The starting design is a 94-residue helical minibinder modelled against the RNA-binding protein KhpA from a Chloroflexota bacterium.

Target: MRPRGFARAPIVPAADQFCLNVSRLVVGDPGNLRVSSVEGPNLVVIELSAPPDDIGRLVGRDGRTIGAVRVLADALAQRLGKRVIVDVQPVLRSNGPHG

Starting design: GLSEEEKREKLIKAVEGRISRLKEIYEELSDPEAKENQRLRIESLEAIRDELKEPDFRASLFENSDSVSKALGYIAREALIRFREENLRRLEAQ

The predicted pose of the binder on its target:
Amino acid sequence: MRPRGFARAPIVPAADQFCLNVSRLVVGDPGNLRVSSVEGPNLVVIELSAPPDDIGRLVGRDGRTIGAVRVLADALAQRLGKRVIVDVQPVLRSNGPHG
Amino acid sequence: GLSEEEKREKLIKAVEGRISRLKEIYEELSDPEAKENQRLRIESLEAIRDELKEPDFRASLFENSDSVSKALGYIAREALIRFREENLRRLEAQ
Repeated sequence: MRPRGFARAPIVPAADQFCLNVSRLVVGDPGNLRVSSVEGPNLVVIELSAPPDDIGRLVGRDGRTIGAVRVLADALAQRLGKRVIVDVQPVLRSNGPHG
Repeated sequence: GLSEEEKREKLIKAVEGRISRLKEIYEELSDPEAKENQRLRIESLEAIRDELKEPDFRASLFENSDSVSKALGYIAREALIRFREENLRRLEAQ
């Protein structure tokens, strides 16, 4: 179990958790929003997965909503000296060609 | 200096106001699914507030902290609008 003080600078978890928390505010089905991240030496890639009906909500008119998410994520990642990329993808519910 | 602390306090105050507003709406909900979704939104704002309160959070890293505050406000407003639209539809169906 990690001490709380170290978890405070939740380096990768804070950035991806923050993106998740902010995105949950704007989607219709926050319980099915997921986040994952891959951390490199200078870059964190954060992937937000949402039901298809929520992709439009997450992107927003003219991309304004996802733009706001990216501003916030980038500001937090700068505490760690890293760049951040936030990608949005639909959750694939039934589009497998083969069962 | 002082403006760094003032910027941070301004952001925290805005988020706390949004939390209070969403909690008022939460208490008006009767549909369990809508309440759970609202609970998750409130929980998310509380996590954001806690992050803003951490000692190593520096508002100066947000070069344009008005941008950050506006982004948080925009997102909270979108959440409120969407929630109210869904709730109105359910109330009208009842």

The binder's second helix lies along target F18, N21, V22 and L25 and reaches P30. Its third helix meets target L76 and R79, and its fourth covers target V26, A68 and L72. All structures and binding outcomes here are computer predictions, not measurements. Mutated positions always belong to the binder.

Binder S44 hydrogen-bonds to target N21, and binder L61 rests against target R79. What happens with S to K at position 44 and L to Q at position 61?

Result: The variant scores below the starting design and has no reliable pose. Lysine may be too long for serine's close fit, though either mutation could be responsible.

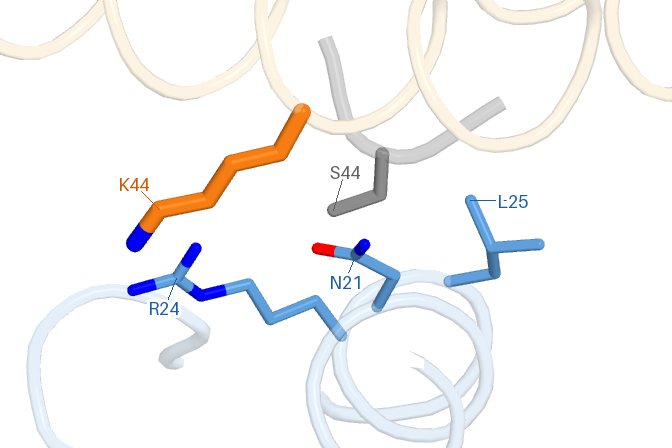
S to K at position 44, overlaid on the earlier pose near target N21, R24 and L25, with the old side chain gray, the new orange and target residues blue. The close-ups each come from a single predicted structure, whose polar contacts are dashed; the description keeps to bonds found in a majority of the models.

Binder E54 has no steady contact, while binder R82 hydrogen-bonds to the target V26 backbone and lies against target R57. How do E to R at position 54 and R to Y at position 82 fare?

Result: This variant scores about level with the start. Y82 touches target V27, G28 and R57, and binder Y74 gains a hydrogen bond to target T65. One like-charge pairing disappears, but R54 creates another with target R79, so the effects may cancel.

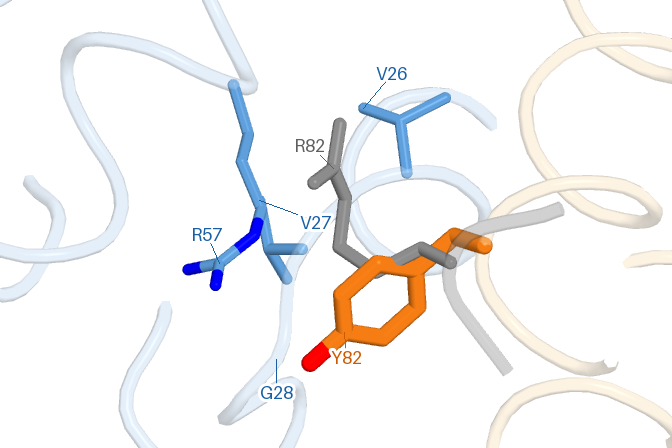
R to Y at position 82, with target V26, V27, G28 and R57.

Binder L72 sits against the target's own L72. What does L to G at position 72 do?

Result: It scores below the start, with no dependable pose. Glycine removes a hydrophobic contact and probably loosens the helix too.

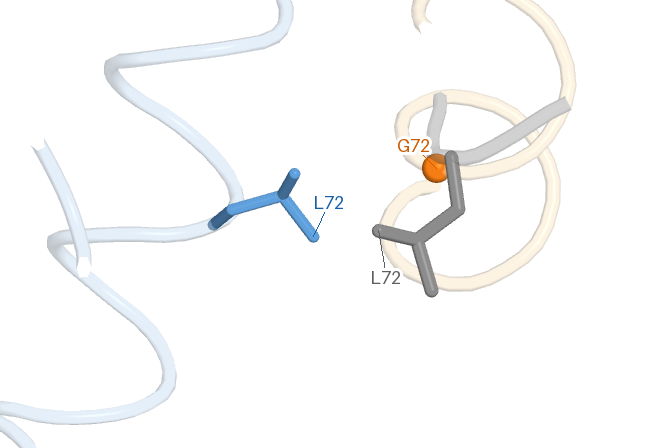
L to G at position 72, beside target L72.

Binder E51 forms a salt bridge with target R79, and binder E63 has no steady partner. What follows from E to F at position 51 and E to R at position 63?

Result: The pair scores above the start and becomes the best design so far. F51 lies against target F18 and L76, while R63 only grazes target Q78. Covering that hydrophobic patch plausibly outweighs the salt bridge, although neither mutation is tested alone.

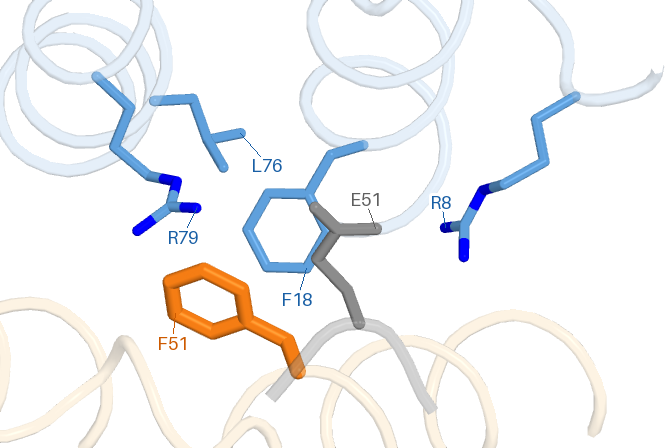
E to F at position 51, with target R8, F18, L76 and R79.

Binder R41 now hydrogen-bonds to the backbone of target V27 and G28 and touches P30. Binder I75 contacts target V22, V26 and A68. How do R to I at position 41 and I to N at position 75 compare?

Result: The variant falls far below the best design so far, and its pose is uncertain. Isoleucine cannot make arginine's hydrogen bonds, and asparagine brings a polar group to a hydrophobic surface. Both may contribute.

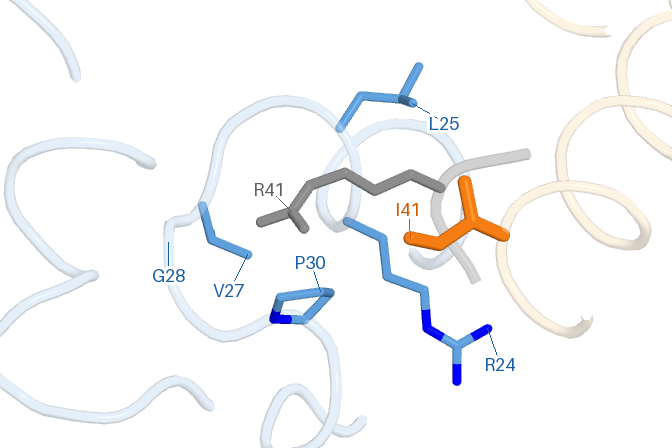
R to I at position 41, overlaid on the earlier pose near target R24, L25, V27, G28 and P30.

Binder F51 covers target F18 and L76, whereas binder F62 makes no steady contact. What about F to L at position 51 with F to Y at position 62?

Result: Together they score below the best design so far. L51 keeps the same partners and Y62 finds none. Despite some new contacts elsewhere, binder I75 loses target V26. Leucine may fill the patch less fully than an aromatic ring.

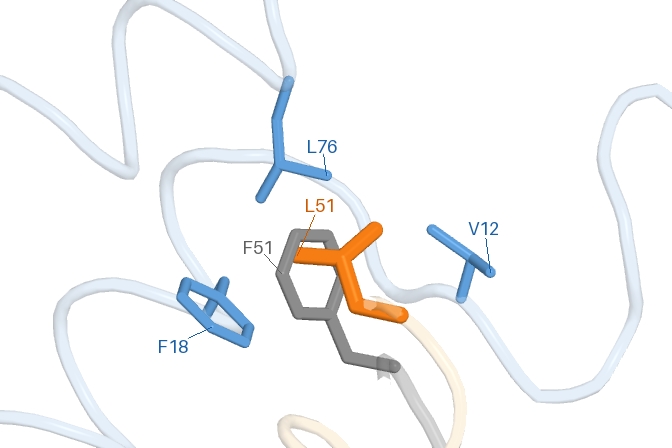
F to L at position 51, with target V12, F18 and L76.

Binder R41 holds the target loop at V27, G28 and P30, and binder E78 touches target V26. Where do R to S at position 41 and E to Y at position 78 land?

Result: They land below the best design so far. Y78 still meets target V26, but S41 only brushes target L25 and P30. Serine is probably too short to reach the loop's backbone.

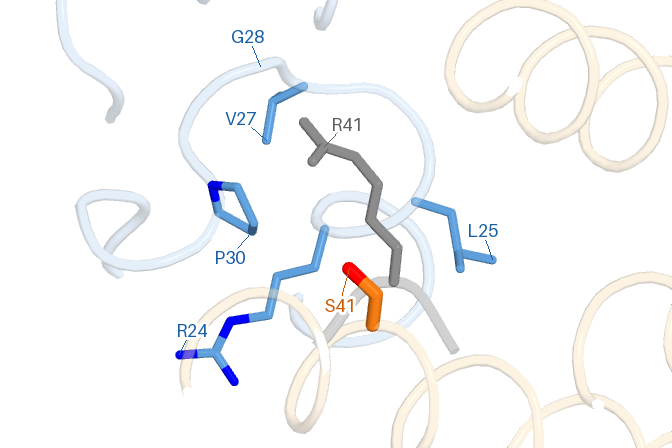
R to S at position 41, with target R24, L25, V27, G28 and P30.

Binder E33 has no steady partner, and binder Y74 lies against target R64 and T65. What comes of E to K at position 33 and Y to L at position 74?

Result: Scoring above its parent, this variant becomes the best design so far. K33 forms a salt bridge with target D29, and L74 meets target A68. Binder N37 gains hydrogen bonds to target D29 and G31, and binder S44 to target N21, while binder R41 loses its bond to target V27. Better charge matching at the loop may help, but the mutations' effects cannot be separated.

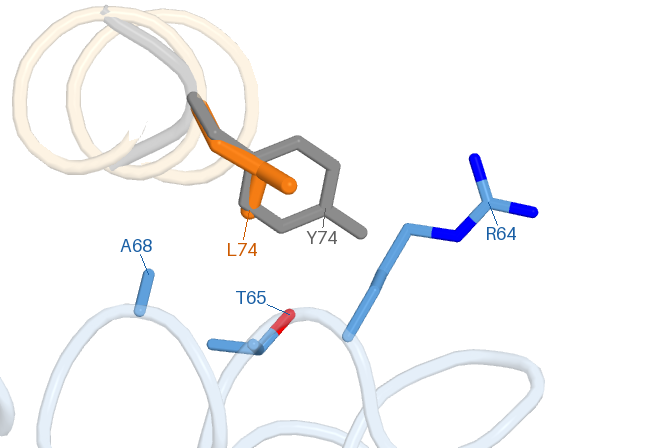
Y to L at position 74, with target R64, T65 and A68.

Binder A79 nestles against target L25. What is the effect of A to G at position 79?

Result: The variant scores below the best design so far. G79 scarcely reaches target L25 and V26, and binder S44 loses a hydrogen bond to target N21. Alanine's methyl group likely fills a small gap and steadies the helix.

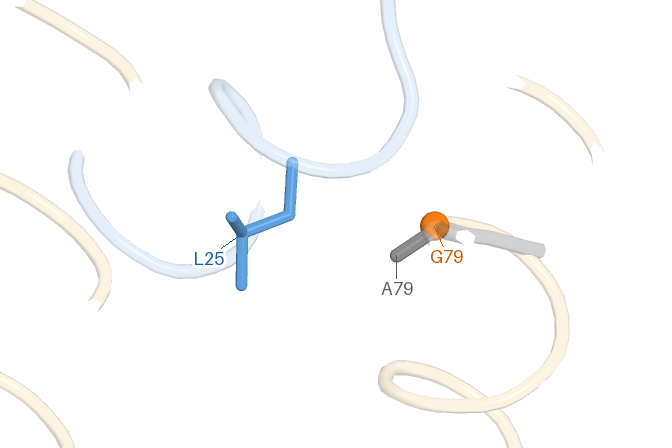
A to G at position 79, beside target L25.

Binder I75 touches target V22, V26 and A68, and binder A79 touches target L25. What if I to L at position 75 accompanies A to G at position 79?

Result: This combination scores far below the best design so far. L75 trades target V26 for V69, and G79 again makes only glancing contact. The drop exceeds that with glycine alone, suggesting that leucine adds its own cost.

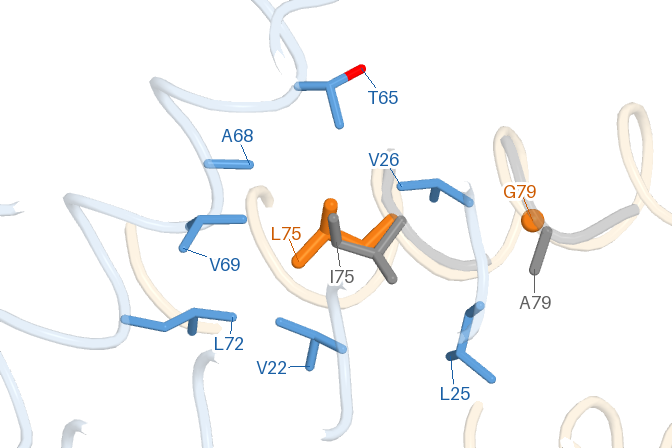
I to L at position 75 and A to G at position 79, with target V22, L25, V26, T65, A68, V69 and L72.

Binder D56 skims target R79, and binder I75 meets target V22, V26 and A68. How do D to E at position 56 and I to L at position 75 perform?

Result: They score below the best design so far. E56 lies more fully against target R79, but L75 again misses target V26. Isoleucine's branching may suit this hollow better.

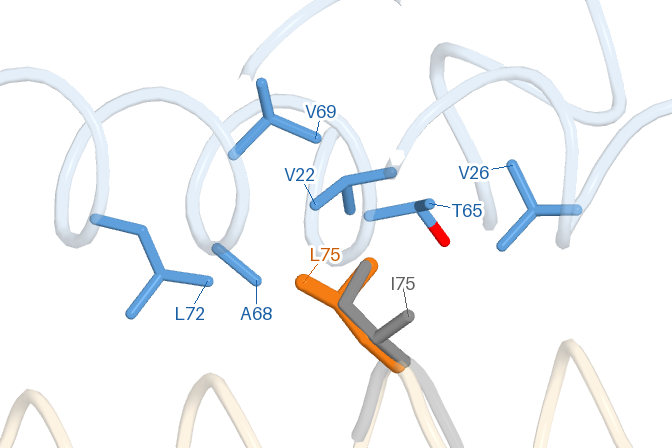
I to L at position 75, with target V22, V26, T65, A68, V69 and L72.

Binder E43 makes no steady contact, and binder A79 adjoins target L25. What happens with E to V at position 43 and A to K at position 79?

Result: The score is below that of the best design so far. Neither new residue finds a steady partner, and binder I75, E78 and R82 all lose interactions with target V26. Lysine probably does not fit alanine's space and displaces the helix.

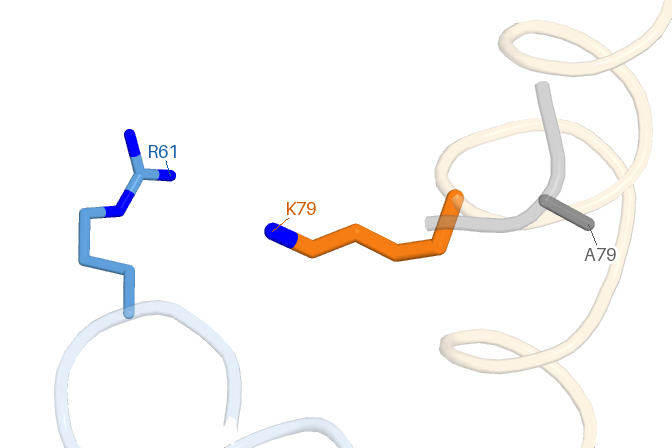
A to K at position 79, with the old binder overlaid on the new pose and target R61 drawn.

Binder F57 rests on target L76, and binder L61 grazes target A75. What do F to V at position 57 and L to R at position 61 do?

Result: The variant roughly ties the best design so far and is not kept. V57 loses steady contact, R61 brushes target Q78, and binder F62 now meets target A75, perhaps compensating.

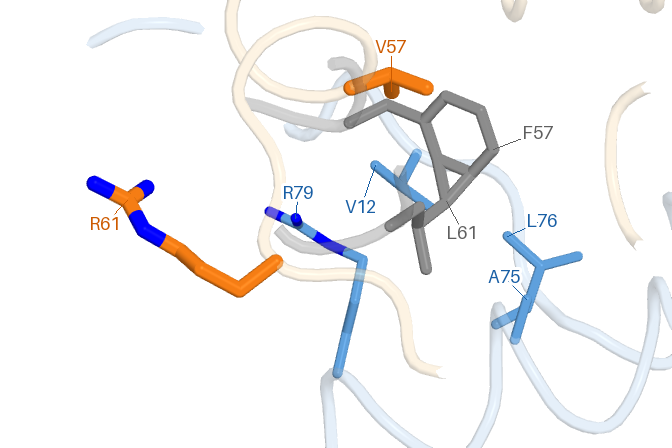
F to V at position 57 and L to R at position 61, with target V12, A75, L76 and R79.

Binder A76 has no steady contact with the target. How does A to M at position 76 fare?

Result: It scores far above the best design so far and takes its place. M76 has no steady target partner either, so contacts do not explain the gain. Methionine may improve packing within the binder.

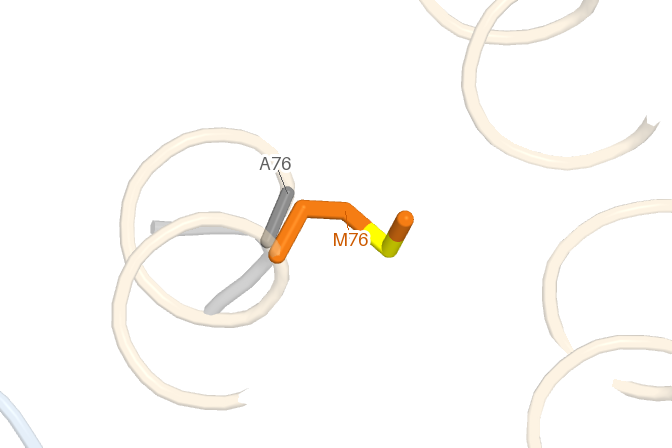
A to M at position 76, with no target residue near enough to draw.

Binder D56 now makes a backbone hydrogen bond with target R79. What follows from D to Y at position 56?

Result: The score stays about even, so the best design so far stands. Y56 reaches target P10, V12 and R79, but binder K33 loses its salt bridge and binder S60 its contact with target R79, possibly offsetting the added surface.

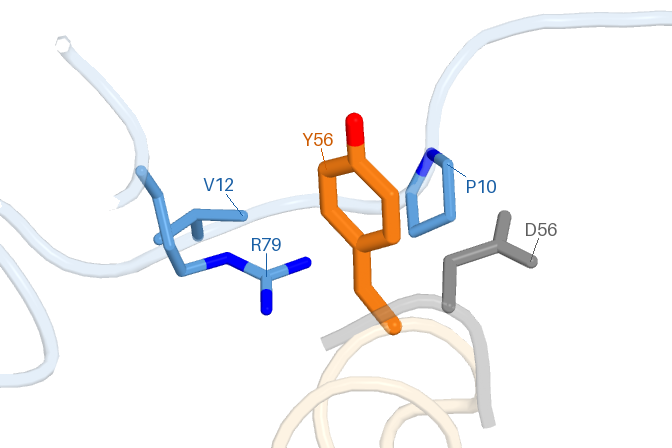
D to Y at position 56, with target P10, V12 and R79.

Binder V68 lightly touches target V71, L72 and A75, while binder I75 contacts target V26 and A68. What about V to I at position 68 with I to L at position 75?

Result: This variant scores below the best design so far. I68 settles against target L72 and A75, and L75 meets target V22, A68 and L72. Target V26 is again left behind by the leucine, a likely contributor.

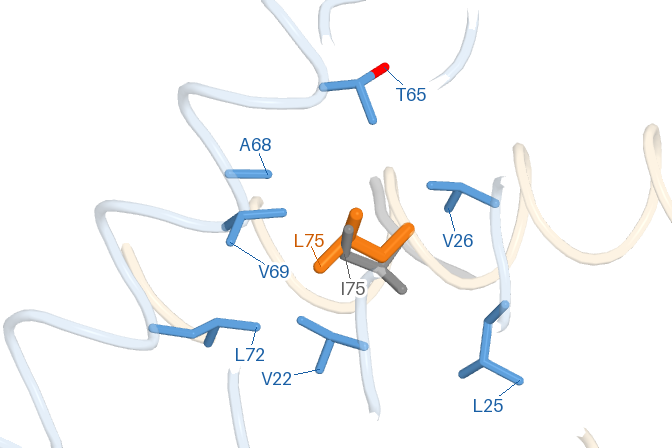
I to L at position 75, with target V22, L25, V26, T65, A68, V69 and L72.

The overall best design carries K33, F51, R63, L74 and M76. It scores far above the start, with a confidently predicted interface.

Final design: GLSEEEKREKLIKAVEGRISRLKEIYEELSDPKAKENQRLRIESLEAIRDFLKEPDFRASLFRNSDSVSKALGLIMREALIRFREENLRRLEAQ

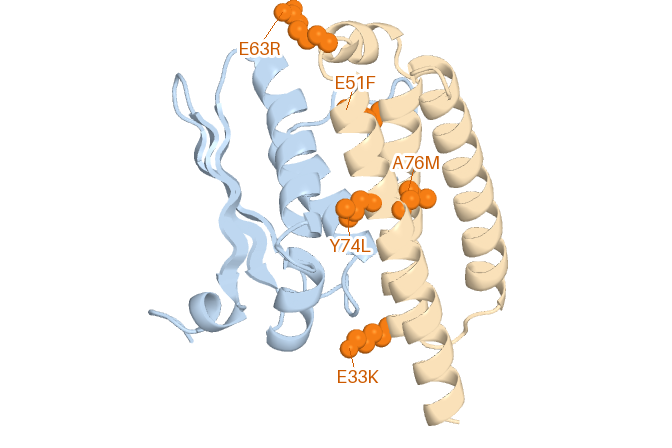
The final complex, with the target pale blue, the binder pale orange and side chains that differ from the start as orange spheres.

The predictions favor a closely fitted hydrophobic center: binder I48 and an aromatic F51 over target F18, leucine at binder position 72 against target L72, isoleucine at 75 against target V26, and alanine at 79 against target L25. Methionine at binder position 76 appears to help indirectly.

Around that center, they favor a small polar S44 at target N21, with binder K33, N37 and a long R41 along the target loop around D29 and P30. The evidence for these, as for F51, comes from contacts and paired mutations. Binder positions 54, 56, 57 and 82 seem more tolerant. The predictions argue against glycine at binder position 72 or 79, lysine at 44 or 79, and replacements for I75 that lose hold of target V26.